# A nanobody against a Cohnella DUF4258 domain-containing protein

Target, the DUF4258 domain-containing protein from Cohnella: MELELIVRVTDHAYDQYCHRVGFIGRAELRNLMTSEIAGGNYHKEEQFLLVDGVWWVQEGDDNTMLLITCYGRSNFDIPKAIKWARRNNDRISL

Starting nanobody, numbered sequentially along the chain: EVQLAESGGGLVEPGGSLRLSCAASGRISRSYLMGWGRQAPGKQRELVATIIGDLPPYYVDSVKGRFTISRDNAKNTVYLQMNSLKPEDTAVYYCNALEFGSIYDSDESWGQGTQVTVSS

The two are predicted to dock like this:
């Protein structure tokens, strides 16, 4: 028996994708992400996921990946950028 | 939101130099990151250079040693000094900026672009 990865996209992440990358139907986006991830066409670093040049924040358990934020096709290395921003945000306490 | 104003583009001969400037205005936080991208006709926009805080600047391989990115935090301005320009550097150059409200909330803005043409 082979377990299937379930990919879900929050309303927030979907809206961000449409705004930052381009319009797509919810089901079409879920299918695209499932196909890319199942095919191994991604880079994952902790909660950050890179698929076809698009950065996401993901979380989930063994069989489920929930895409909760879409940064889009960022010019920046998102893991490095957020790490730096967190260090400086915490010090400023804003 | 952040507003970006680029300047300094133009026509230059191969081997020449240009300095691009990009002033950021509006609501600006201390976590504000800046960079440059470019888009040649018929191509996707590509990364050129970025500054992430006090980390060493990042450059795409094709411009290393020729381009220098710098930032004046007091003026919220980023610069791109472009030396030894080649015809393949011809593109619209875009300033861009990234800010995080949280890990789940970010704002990445792009300017209108400035044309750089390297031709004999």

All structures and binding effects here are computed, and only experiments could confirm them.

## CDR3 and CDR2 near the target's Phe76 and Trp84

The starting nanobody is the first reference. Trial 1 puts serine in place of its Leu98, a CDR3 residue resting against the target's Phe76. Predicted binding is sharply reduced, and the variant has no reliable docked position. A small polar side chain probably cannot supply the hydrophobic bulk that leucine offers here.

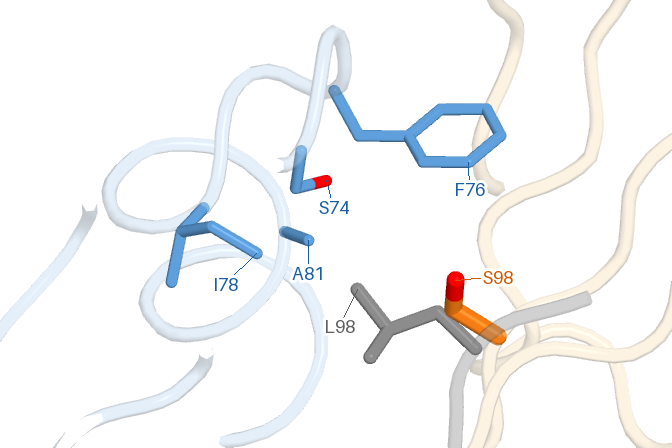
Serine in place of Leu98 near the target's Phe76, with the old side chain gray, the new one orange and target residues blue. Each close-up shows one of several predicted models, with close polar atoms joined by dashes; some don't hold up in repeat predictions, and the text doesn't count them.

Trial 2 combines isoleucine in place of Asp54, which grazes the target's Trp84 from CDR2, with glycine in place of Glu108, which hydrogen-bonds from CDR3 to the target's Ser74 and Asn75 backbone. The pair is computed to be very unfavorable. Its placement is uncertain; losing the glutamate's bonds may matter, but either edit could be responsible.

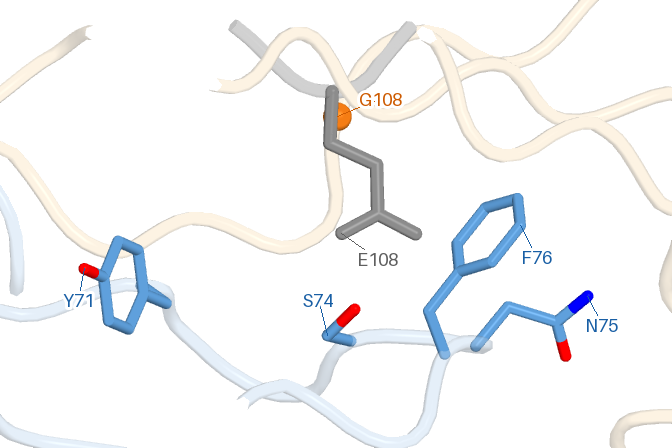
Glycine in place of Glu108, laid onto the earlier pose beside the target's Ser74 and Asn75.

Trial 3 tries tyrosine in place of Gly53, a CDR2 residue just within reach of the target's Trp84. Predicted affinity falls steeply, and no convincing complex forms. The ring may not fit, or the loop may need a backbone shape that glycine permits.

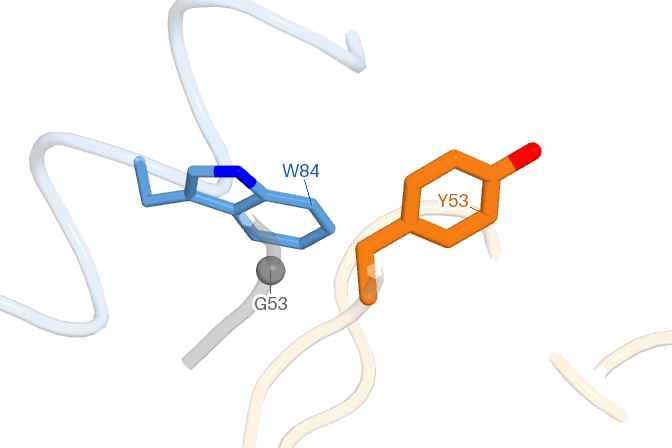
Tyrosine in place of Gly53, laid onto the earlier pose near the target's Trp84.

## Along CDR3

Trial 4 introduces leucine in place of Gly101, which has no persistent contact with the target. Predicted binding is improved, and this variant becomes the reference. Leucine makes no lasting contact either, and the binder's Ser31 loses its hydrogen bond to the target's Asn89. The contacts do not explain the gain, though replacing glycine might stiffen the loop.

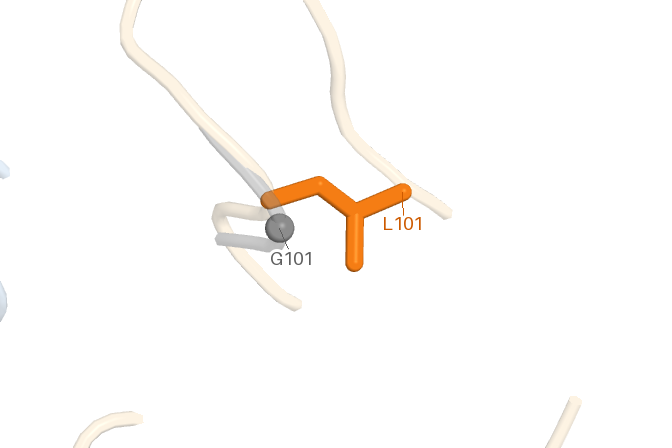
Leucine in place of Gly101, with no target residue close enough to draw.

Trial 5 has methionine in place of Leu98, which now skims the target's Arg20, Tyr71 and Ile78, and serine in place of Asp105, which skims its His12, Gln16 and Thr69. The variant underperforms in silico. Methionine misses Ile78 and serine loses steady contact. The binder's Leu55 and Phe100 also leave the target's Phe76 and Ile78, respectively, suggesting looser hydrophobic packing.

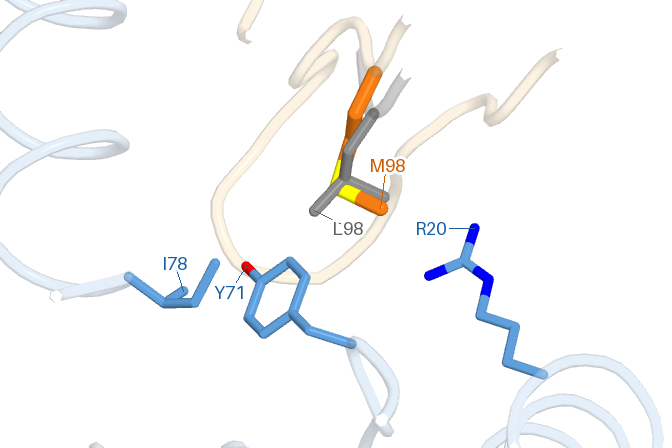
Methionine in place of Leu98, with the target's Arg20, Tyr71 and Ile78.

Trial 6 puts histidine in place of Leu55, which lies against the target's Phe76, Lys80 and Trp84 from CDR2. It adds leucine in place of Tyr104, which touches the target's Val57 and Ile68 and makes backbone hydrogen bonds to His12 and Thr69. Together they are expected to hurt considerably. The bonds survive, but histidine loses Trp84 and leucine loses Val57. New packing by the binder's Phe100 and Ile103 apparently fails to compensate.

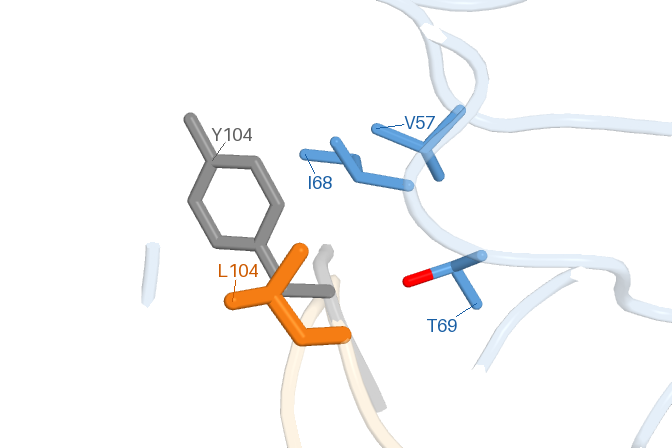
Leucine in place of Tyr104, with the target's Val57, Ile68 and Thr69.

Trial 7 pairs arginine in place of the same Tyr104 with serine in place of Ile28, a CDR1 residue without steady target contact. Predicted affinity falls. Arginine forms a salt bridge with the target's Glu59 but gives up Val57 and the His12 bond, while serine brushes the target's Arg91. The salt bridge may not repay those losses and the cost of desolvating its charges.

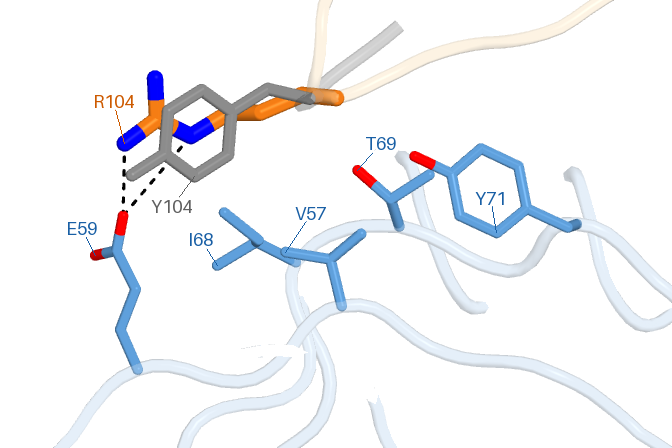
Arginine in place of Tyr104, with the target's Val57, Glu59, Ile68 and Thr69.

## CDR1 and the surface around the target's Phe76

Trial 8 places tryptophan in place of Gly26, which makes no regular target contact, and isoleucine in place of Leu33, which leans on the target's Phe76. Predicted binding is greatly reduced. Tryptophan finds no partner, while isoleucine keeps Phe76 and adds Ala81. The binder's Glu99 gains a salt bridge to the target's Arg91, and its Ser31 leaves the target's Ala85. These contacts hardly explain so large a drop; a distorted CDR1 is one possibility.

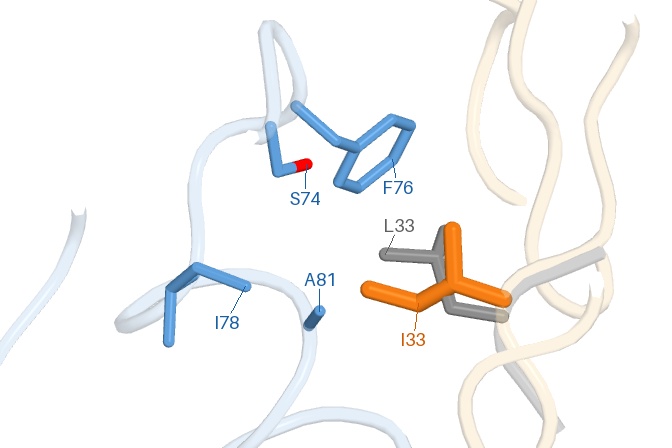
Isoleucine in place of Leu33, with the target's Phe76, Ile78 and Ala81.

Trial 9 uses glycine in place of Ser31, which meets the target's Ala85 and Asp90, and again methionine in place of Leu98, at the fringe of its Arg20, Tyr71 and Ile78. The combination is computed to be unfavorable. Glycine only grazes the target's Trp84 and Ala85, and methionine again misses Ile78, so both edits plausibly thin the interface.

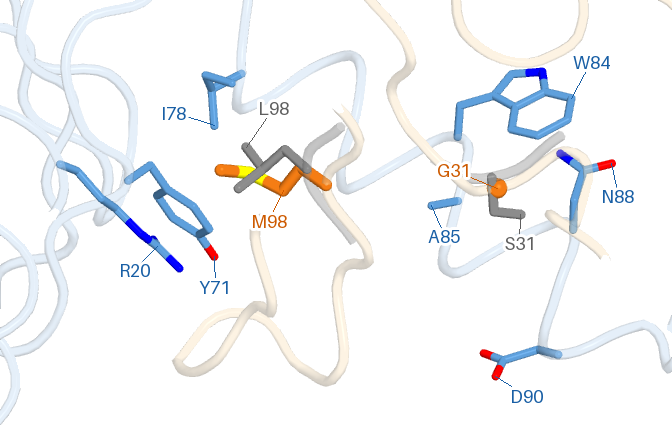
Glycine in place of Ser31 and methionine in place of Leu98, with target residues including Tyr71, Ile78, Ala85 and Asp90.

Trial 10 brings tyrosine in place of Leu33 and phenylalanine in place of CDR2's Pro56; the leucine sits against the target's Phe76, and the proline touches it lightly. This variant underperforms badly in silico, with no dependable binding mode. The added rings may crowd Phe76, and removing proline could also reshape CDR2.

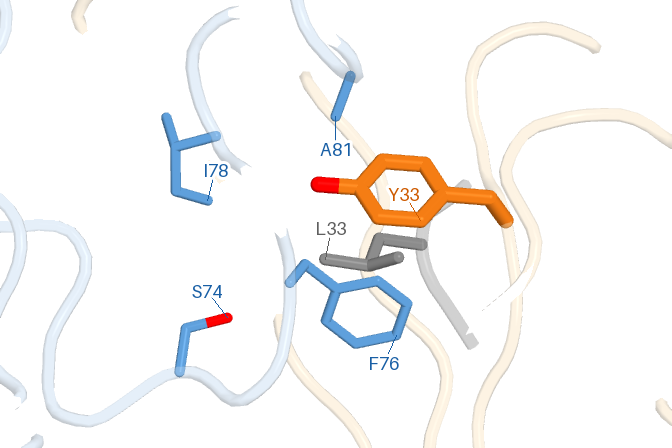
Tyrosine in place of Leu33, with the target's Ser74, Phe76, Ile78 and Ala81.

## CDR3 at the target's strands and Arg20, and CDR1 at Phe76

Trial 11 sets leucine in place of Ile103, which contacts the target's Gln47 and makes a backbone hydrogen bond to Tyr71. It also has tyrosine in place of Glu108, which by now lies against the target's Arg20. Predicted affinity rises, and both edits enter the reference.

Leucine keeps the old contacts, reaches the target's Phe48, Val57 and Leu94, and adds backbone bonds to Thr69 and Ser93, while the binder's Tyr104 gives up Val57 and Thr69. Branching farther from the backbone probably suits this hydrophobic patch. Tyrosine stays against Arg20, where a cation–π interaction is possible, so either edit may contribute.

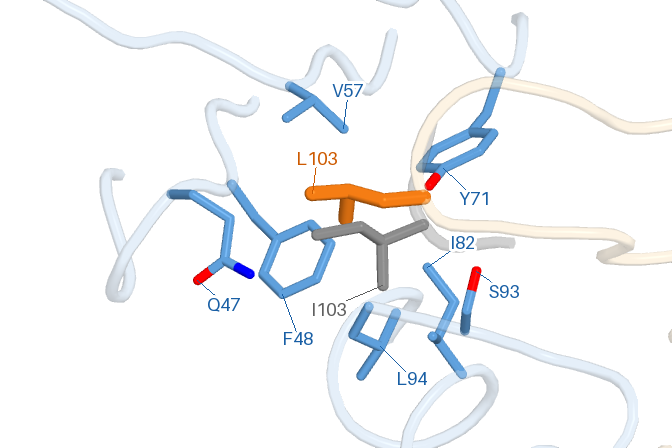
Leucine in place of Ile103, with the target's Gln47, Phe48, Val57, Tyr71 and Leu94.

Trial 12 revisits tyrosine in place of Leu33, the neighbor of the target's Phe76, now with glycine in place of CDR3's Ser102, which brushes the target's Tyr71, Ile92 and Ser93. Predicted binding is much reduced, and docking is again unresolved. The repeat casts suspicion on tyrosine, although glycine could also loosen CDR3.

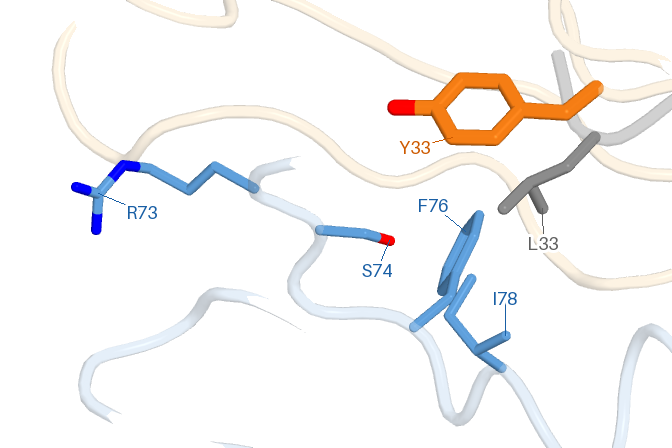
Tyrosine in place of Leu33, with the target's Arg73, Ser74, Phe76 and Ile78.

Trial 13 tests methionine in place of Leu103, seated among the target's Gln47, Phe48, Val57 and Leu94, and tryptophan in place of Tyr108, beside its Arg20. The edits are computed to be strongly unfavorable. Tryptophan keeps Arg20 and bonds to the target's Tyr71 backbone, but methionine loses Val57 and the bonds to Thr69 and Ser93. Although the binder's Tyr104 regains Val57, the loop seems less well anchored.

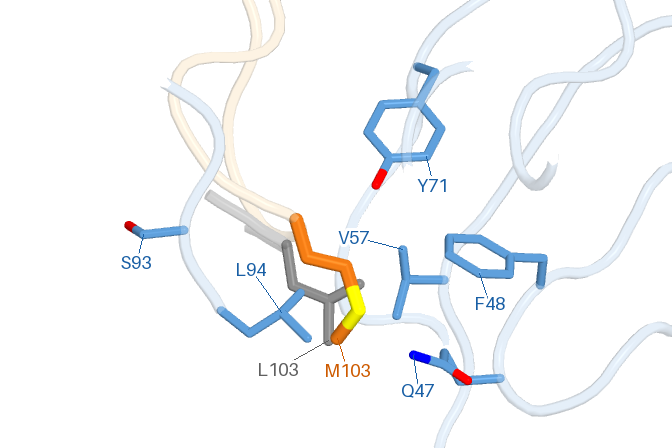
Methionine in place of Leu103, with the target's Phe48, Val57, Ser93 and Leu94.

Trial 14 takes isoleucine in place of Leu33, against the target's Phe76, and phenylalanine in place of Tyr108, against its Arg20. Predicted affinity drops a long way. Both contacts persist, but the surroundings shift: the binder's Leu55 and Tyr58 leave Phe76 as Leu98 reaches it. As in trial 8, the binder's Ser31 loses the target's Ala85, hinting that isoleucine unsettles CDR1. The missing hydroxyl at 108 could matter too.

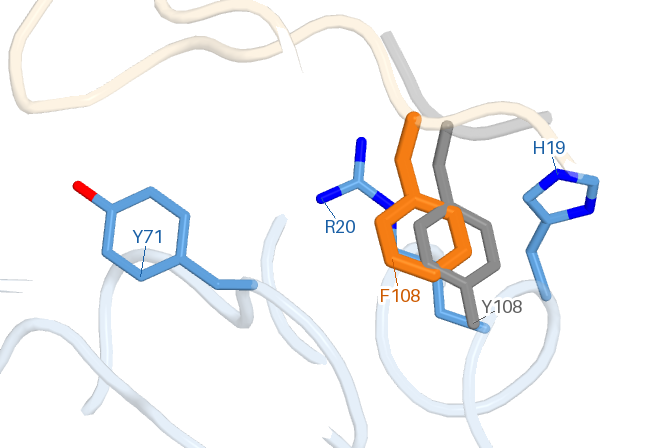
Phenylalanine in place of Tyr108, with the target's His19, Arg20 and Tyr71.

## CDR2 and the target's aromatic surface

Trial 15 has glycine in place of CDR2's Tyr58, which covers the target's Asn75 and Phe76, and threonine in place of CDR3's Asp107, which grazes its Arg20. The pair is expected to help and is carried into the reference. Both new residues touch those partners only faintly. The binder's Thr50 now hydrogen-bonds to Asn75 and its Val60 settles against it, although its Asp54 and Ser106 lose packing with the target's Trp84 and Tyr71, respectively. Removing the ring may let Asn75 come closer, but threonine's share is unknown.

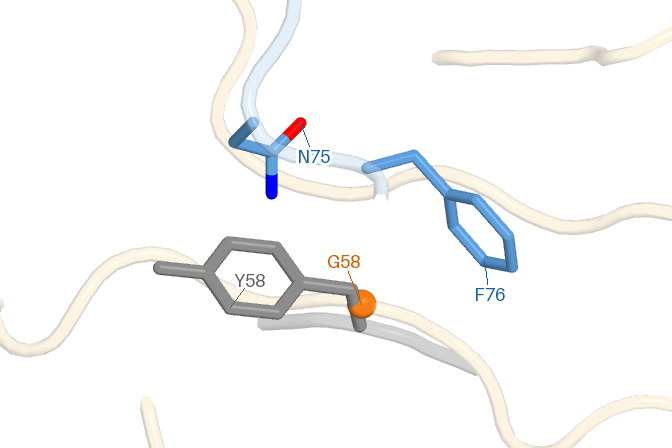
Glycine in place of Tyr58, with the target's Asn75 and Phe76.

Trial 16 puts serine in place of Leu55, which spans the target's Phe76, Lys80 and Trp84, and histidine in place of Tyr59, which just reaches its Asn75. Predicted binding is severely reduced, and the complex has no trustworthy arrangement. Taken with trial 6, this suggests that position 55 needs a nonpolar side chain, though neither trial isolates it.

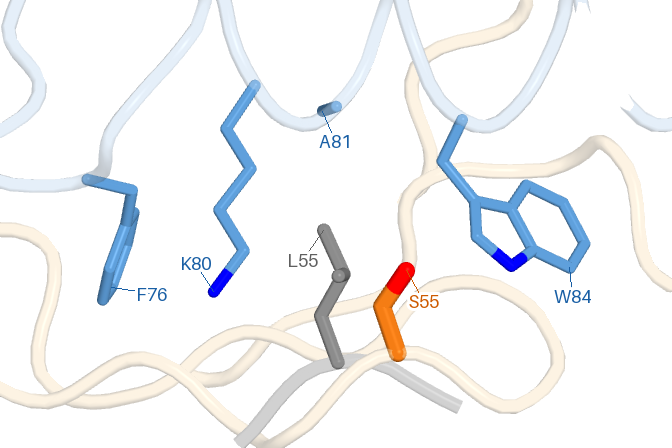
Serine in place of Leu55, with the target's Phe76, Lys80, Ala81 and Trp84.

Trial 17 tries phenylalanine in place of Leu33, beside the target's Phe76, and tryptophan in place of CDR3's Phe100, nestled among its Tyr71, Ile78, Ala81 and Ile82. The variant underperforms by a wide margin in silico and cannot be placed with confidence. Either larger ring might overfill a snug site.

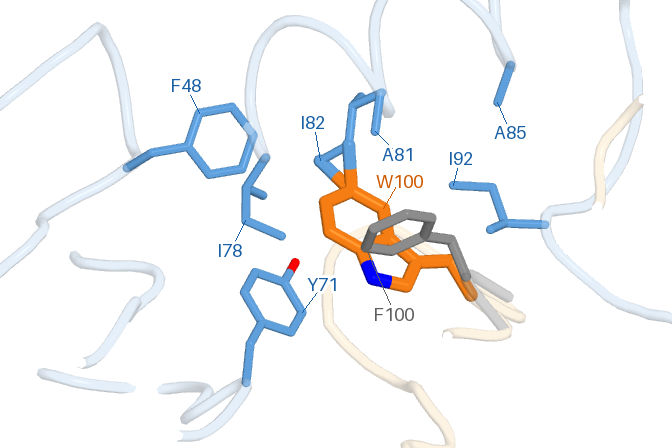
Tryptophan in place of Phe100, with the target's Tyr71, Ile78, Ala81 and Ile82.

## The whole interface

The best design comes from trial 15 and carries Gly58, Leu101, Leu103, Thr107 and Tyr108. Its modelled interface is confident, and its predicted binding is greatly improved over the start.

Final sequence: EVQLAESGGGLVEPGGSLRLSCAASGRISRSYLMGWGRQAPGKQRELVATIIGDLPPGYVDSVKGRFTISRDNAKNTVYLQMNSLKPEDTAVYYCNALEFLSLYDSTYSWGQGTQVTVSS

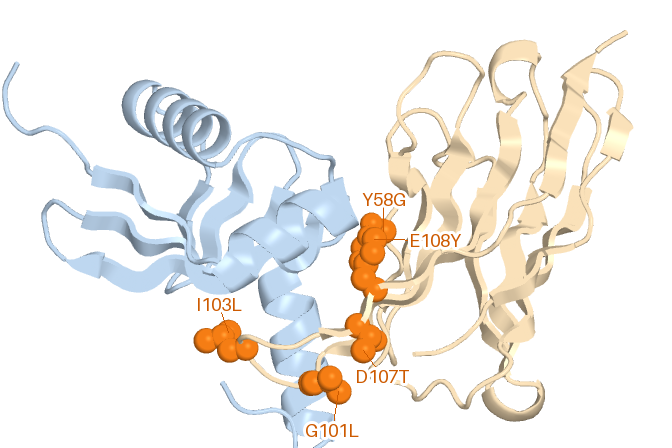
The final complex, with the target pale blue, the binder pale orange and side chains that differ from the start as orange spheres.

The predictions favor closely fitted hydrophobic side chains: the binder's Leu33, Ile52 and Leu55 around the target's Phe76, Phe100 against its Tyr71 and the Ile78–Ile82 stretch, and Leu103 at its Phe48, Val57 and Leu94. Backbone hydrogen bonds from binder positions 103 and 104 secure CDR3, Ser106 and Tyr108 meet the target's Arg20, and Thr50 bonds to its Asn75. Leucine is favored over glycine at binder position 101, and position 58 can be small.

The clearest edits to avoid are serine at 98 and tyrosine at 53, each tested alone. Paired trials also argue against replacing Leu33 or Tyr104, polar residues at 55, methionine at 98 or 103, and tryptophan at 100. In these models, fit appears to count for more than extra bulk or an added salt bridge.